Student: The target is a DUF1659 domain-containing protein from Peptostreptococcaceae: MAILSVKNLSSIKLKLNYGVDLNGKAVVKSKTFPNVKADATDDSIFEVANALVKLQEHSLVDVIRVDNTSLSA

The starting binder is a nanobody, numbered sequentially along its chain: QVQLVETGGGLVQAGGSLRLSCAASGNISSISVMGWFRQAPGKQRELVAAINSDGTAIYADSVKGRFTISRDNTKGSVYLQMNSLKPEDTAVYYCAALAVLSPYSDEGYWGRGTQVTVSS

How does it sit?

Tutor: It lies along the target's helical stretch from S44 to Q56. The binder's N52 and D54 hydrogen bond at one end, I58 reaches a hydrophobic patch between helix and strands, and framework and CDR3 residues surround the target's L55. All structures and effects on binding here are computed, not measured.

Student: What does L to I at position 98 do?

Tutor: Predicted binding is unchanged. This CDR3 residue keeps the target's A51 and K54 and adds L55, while the binder's D106 stops packing against K54. Either isomer seems adequate, and the parent sequence keeps leucine.

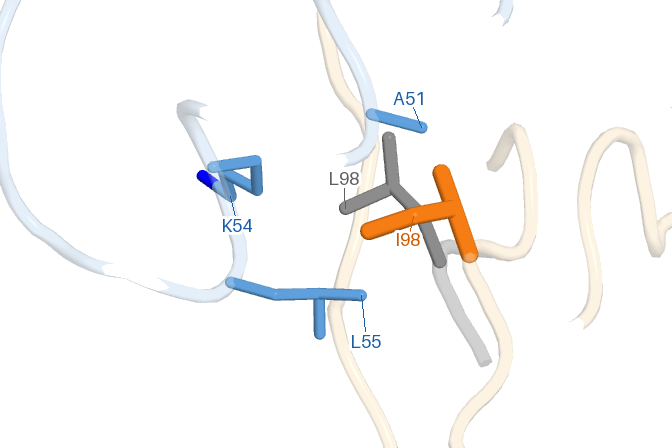
L to I at position 98 beside target A51, K54 and L55, with the old side chain gray, the new one orange and target residues blue. Each close-up shows one of several predicted models, with close polar atoms joined by dashes; the text counts only contacts that most of the models share.

Student: And N to I at position 52, in CDR2?

Tutor: That reduces predicted binding. Asparagine hydrogen bonds to the target's S44 and E47, whereas isoleucine can only rest against them. The binder's V33 also loses touch with target E47 and V48. The missing hydrogen bonds are a likely cost.

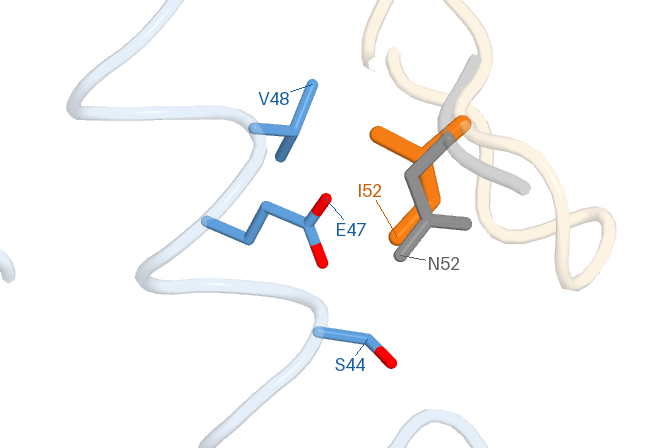
N to I at position 52, with target S44, E47 and V48.

Student: What about I to L at position 58?

Tutor: Predicted binding is improved, and this candidate becomes the parent sequence. Leucine stays on the target's I12, F33 and V48 but gives up L52. The binder's A50 now meets that leucine, and its T56 reaches target I45. Moving the side chain's branch outward may let CDR2 settle more snugly.

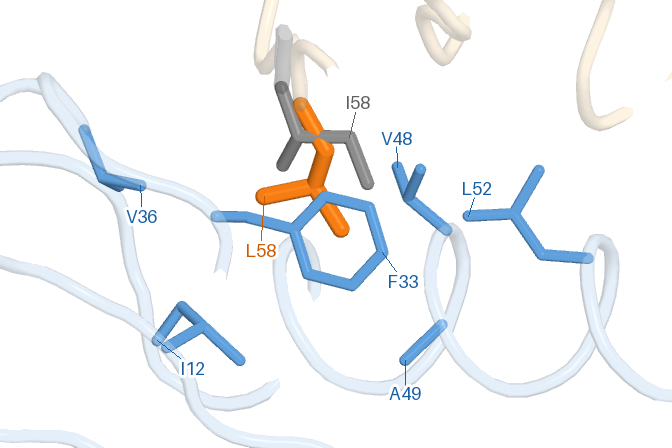
I to L at position 58, with target I12, F33, V36, V48, A49 and L52.

Student: How does T to N at position 56 fare?

Tutor: Predicted binding is reduced. Threonine lies against the target's S44 and I45. Asparagine gains a hydrogen bond to S44 and touches A40, but leaves I45. The new bond apparently cannot replace that nonpolar contact.

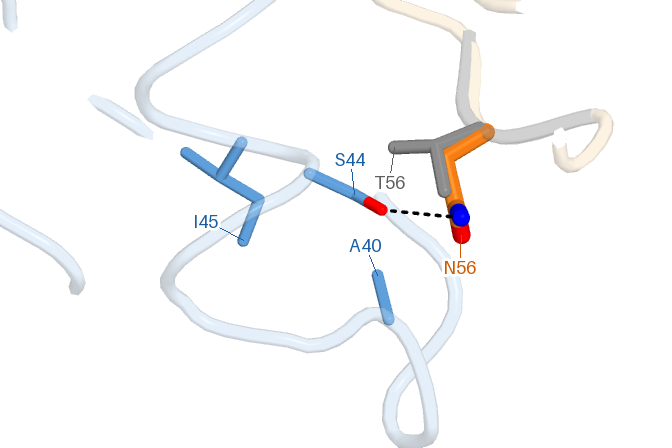
T to N at position 56, with target A40, S44 and I45.

Student: And I to V at position 51?

Tutor: It leaves predicted binding unchanged. Both side chains only graze the target's V48, so trimming a carbon probably removes little from the interface. Isoleucine stays.

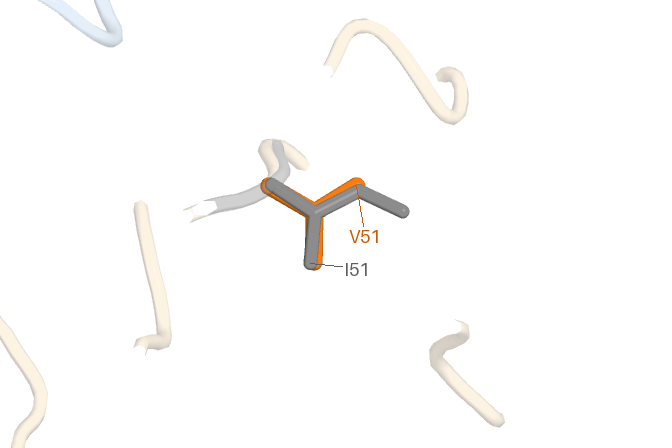
I to V at position 51, with no target residue near enough to draw.

Student: What follows from T to Y at position 56?

Tutor: A large reduction in predicted binding. Tyrosine keeps the target's S44 and I45 and spreads onto V36, A40 and V48, while the binder's K64 loses target P34. Broader contact does not ensure a better fit, and the ring or its hydroxyl may be awkward here.

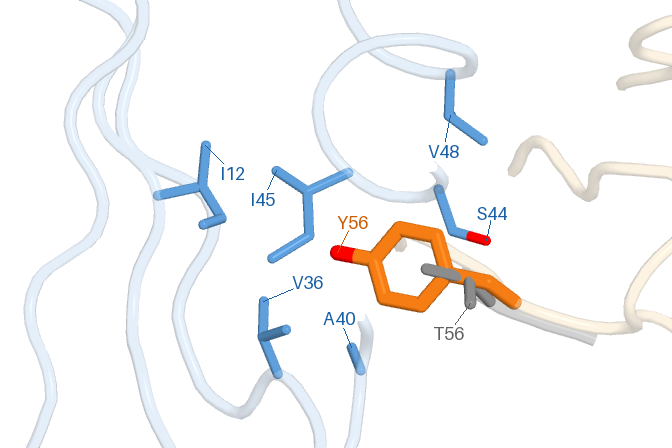
T to Y at position 56, with target I12, V36, A40, S44, I45 and V48.

Student: What about N to Q at position 52?

Tutor: Predicted binding is sharply reduced. Glutamine still bonds to the target's E47 and touches V48, but the bond to S44 disappears, as does the contact between binder V33 and target E47. The same amide on a longer arm seems unable to serve both partners.

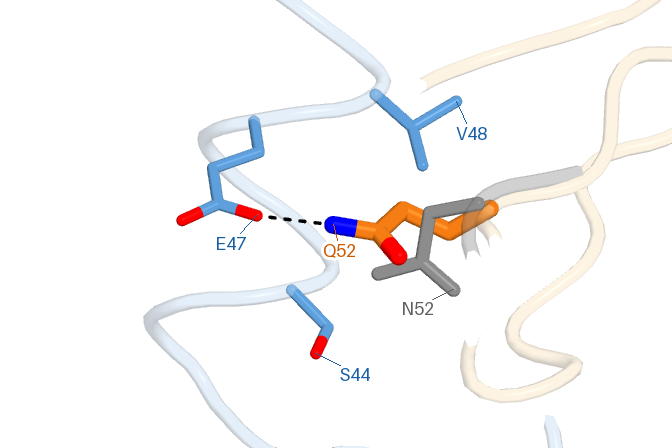
N to Q at position 52, with target S44, E47 and V48.

Student: And L to F at position 58?

Tutor: Predicted binding is essentially unchanged. The ring retains the target's I12, F33 and V48 and adds V36, I45, A49 and L52, while the binder's T56 picks up target A40. The patch evidently has room for an aromatic group without rewarding it, so leucine remains.

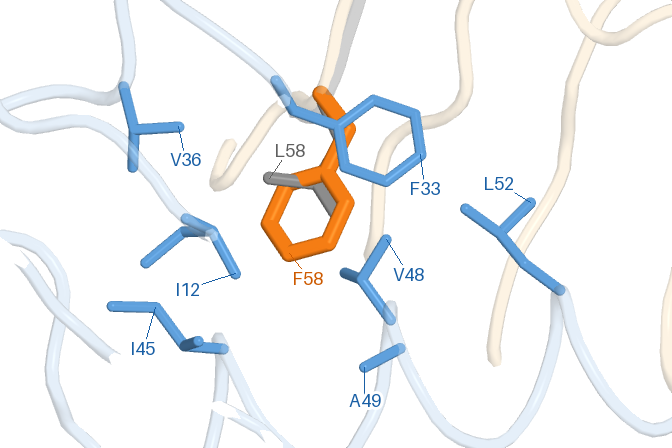
L to F at position 58, with target I12, F33, V36, I45, V48, A49 and L52.

Student: How about I to L at position 51?

Tutor: Predicted binding is unchanged. Leucine brushes the target's V48 just as isoleucine does. The binder's A50 loses target L52, with no evident penalty.

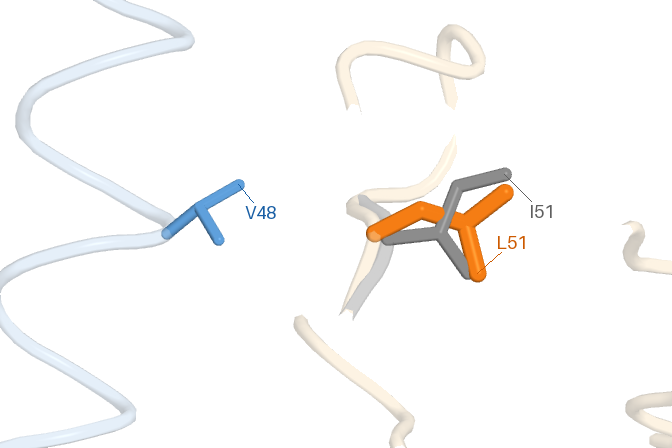
I to L at position 51, with target V48.

Student: What happens with V to R at position 33, in CDR1?

Tutor: Predicted binding is greatly reduced, and no reliable binding arrangement emerges. Valine sits against the target's E47, V48 and A51. Although arginine could in principle pair with that glutamate, it is probably too long and polar for this close fit against the helix.

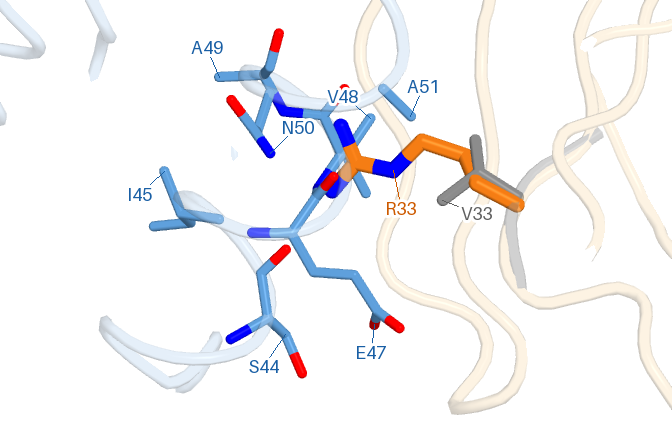
V to R at position 33, overlaid on the parent sequence's pose, with target S44, I45, E47, V48, A49, N50 and A51.

Student: And L to Q at position 58?

Tutor: Predicted binding is heavily reduced, and this candidate's placement is also uncertain. Leucine covers the target's I12, F33 and V48, none of whose side chains can hydrogen bond. Burying an amide among them would likely cost its bonds to water with nothing in return.

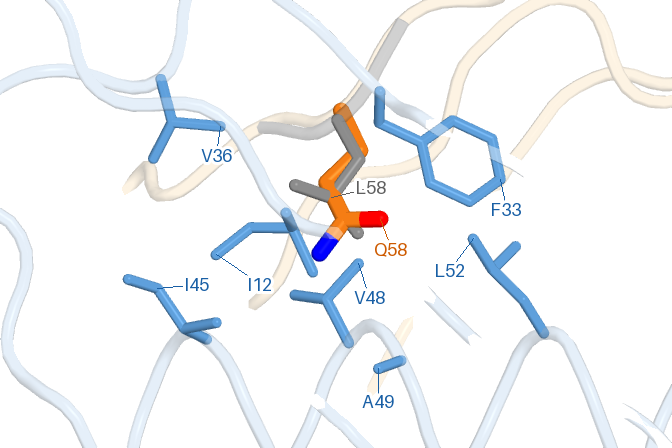
L to Q at position 58, with target I12, F33, V36, I45, V48, A49 and L52.

Student: What does G to R at position 108 do in CDR3?

Tutor: It leaves predicted binding unchanged. Glycine scarcely meets the target's L55. Arginine rests on L55 and E57, forms a salt bridge with E57 and hydrogen bonds to the backbone of target K54. Competition from water and lost flexibility may offset those gains. Glycine stays.

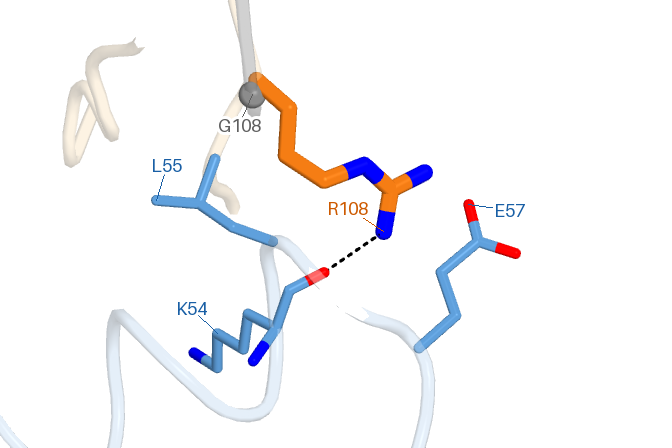
G to R at position 108, with target K54, L55 and E57.

Student: And T to F at position 56?

Tutor: Predicted binding is unchanged, so threonine stays. Phenylalanine keeps the target's S44 and I45 and adds V36, A40 and V48, just as tyrosine does. Since this ring is tolerated, tyrosine's difficulty probably comes from its hydroxyl rather than the ring's bulk.

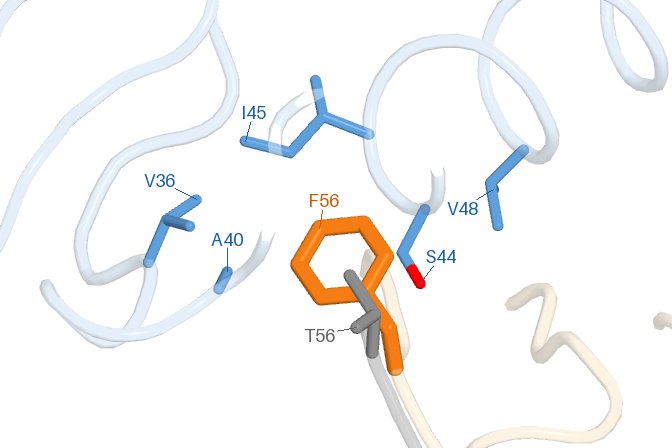
T to F at position 56, with target V36, A40, S44, I45 and V48.

Student: What about N to I at position 52, now with leucine at 58?

Tutor: Here predicted binding is strongly reduced. Isoleucine again touches the target's S44, E47 and V48 without either hydrogen bond. Binder V33 loses target E47, and binder T56 loses target I45, a contact that arrived with L58. That might explain the steeper drop.

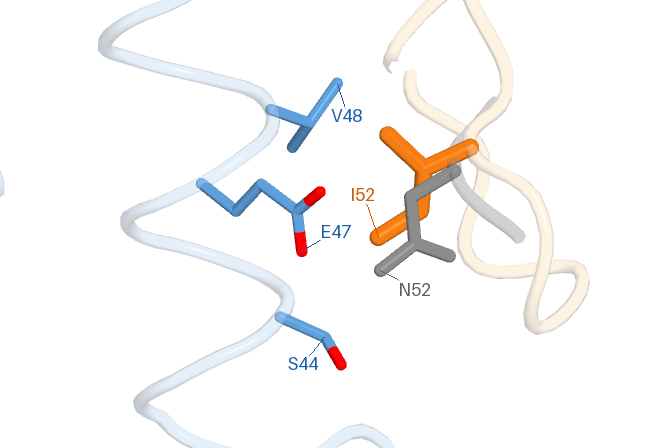
N to I at position 52, with target S44, E47 and V48.

Student: And N to T at the same position?

Tutor: This substitution reduces predicted binding. Threonine touches the target's S44 and V48 but makes neither of asparagine's hydrogen bonds. The binder's T56 bonds to S44 in place of D54 and shifts from target I45 to A40, while binder A50 loses target L52. A short hydroxyl seems a poor stand-in for the amide.

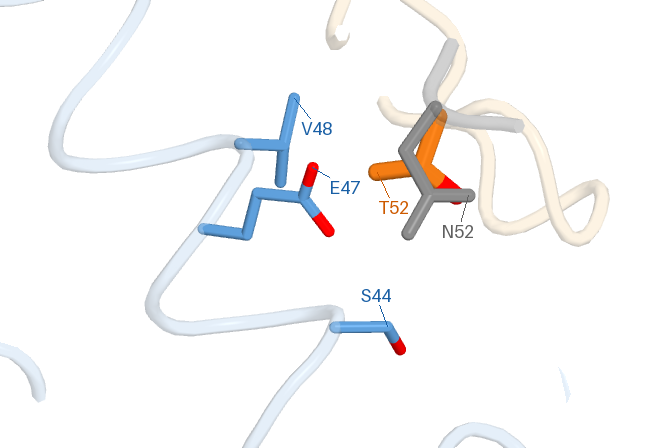
N to T at position 52, with target S44, E47 and V48.

Student: How does Y to V at position 59 fare?

Tutor: Predicted binding is improved, and valine joins L58 in the parent sequence. Both tyrosine and valine only skim the target's F33 and P34, so the contacts do not explain the gain. An indirect effect on the end of CDR2 is possible.

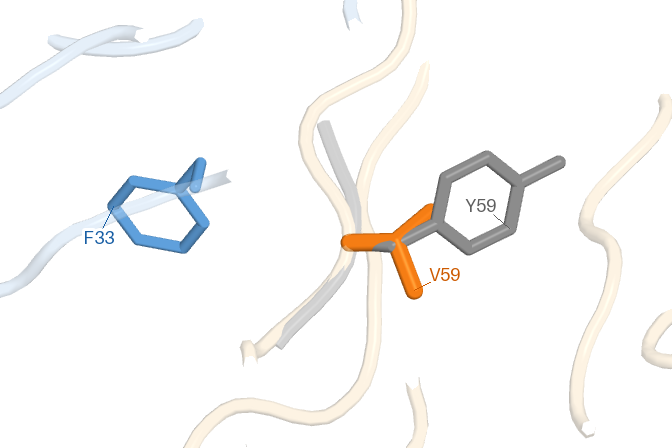
Y to V at position 59, with target F33.

Student: What does G to R at position 108 do in this parent sequence?

Tutor: Predicted binding is again unchanged. Arginine touches the target's L55, pairs with E57 and bonds to the K54 backbone, where glycine offers almost nothing. These interactions seem dispensable in both backgrounds, and the substitution is not kept.

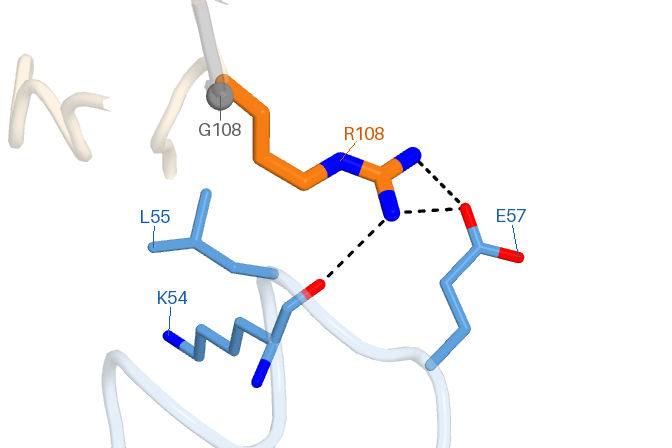
G to R at position 108, with target K54, L55 and E57.

Student: And I to F at position 51?

Tutor: Predicted binding is reduced. Like isoleucine, the ring hardly touches the target's V48. Binder A50 loses target L52, binder F37 gains it, and binder T56 adds target A40. Leucine at 51 loses the same A50 contact harmlessly, so a likelier cause is the ring's bulk disturbing the nanobody's own packing.

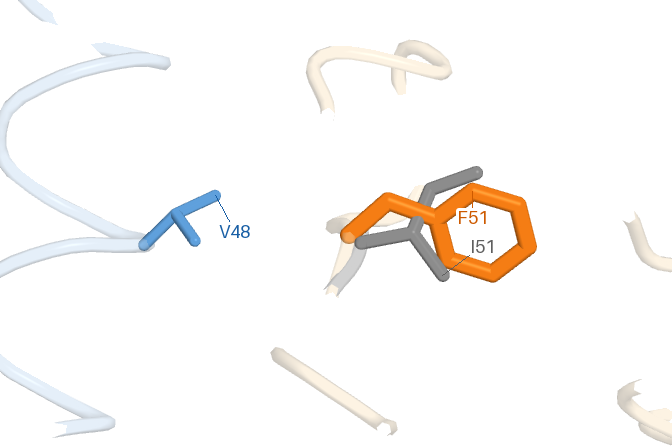
I to F at position 51, with target V48.

Student: What about S to R at position 53?

Tutor: Predicted binding is unchanged. Neither side chain makes lasting contact with the target, so this CDR2 position probably faces solvent. Serine stays.

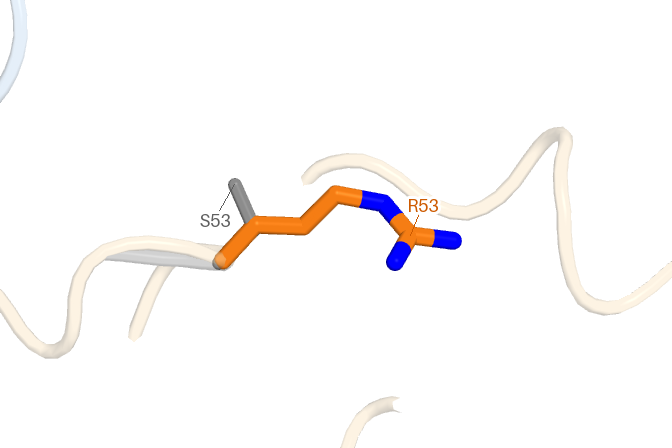
S to R at position 53, with no target residue near enough to draw.

Student: Which design comes out best overall?

Tutor: The one combining I to L at position 58 with Y to V at position 59. Its predicted binding is greatly improved over the start, and its interface is modelled with confidence. Its sequence is: QVQLVETGGGLVQAGGSLRLSCAASGNISSISVMGWFRQAPGKQRELVAAINSDGTALVADSVKGRFTISRDNTKGSVYLQMNSLKPEDTAVYYCAALAVLSPYSDEGYWGRGTQVTVSS

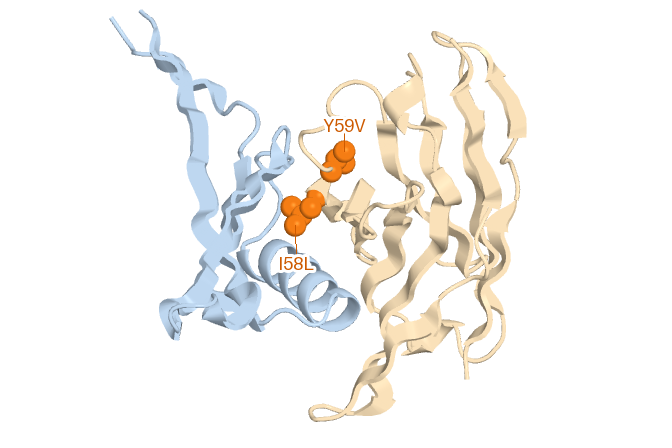
The final complex, with the target pale blue, the binder pale orange and side chains that differ from the start as orange spheres.

Student: So what does this target want from a binder?

Tutor: The predictions favor nonpolar cover for its helix and neighboring strands, with precise hydrogen bonds at one end. Binder position 58 needs a hydrophobic side chain against target I12, F33 and V48, with leucine or phenylalanine ahead of isoleucine. Position 52 favors asparagine, which bridges target S44 and E47. Position 56 suits threonine or phenylalanine against target I45, position 33 suits compact valine, and at 59 valine outdoes tyrosine.

The binder's F37, A96 and W110 cover target L55, its D54 bonds to target S44, and its D106 pairs with target K54, though these positions go untested. Leucine or isoleucine serves at 98, and arginine at 53 or 108 adds no predicted benefit. The predictions argue against arginine at 33, phenylalanine at 51, isoleucine, glutamine or threonine at 52, asparagine or tyrosine at 56, and glutamine at 58.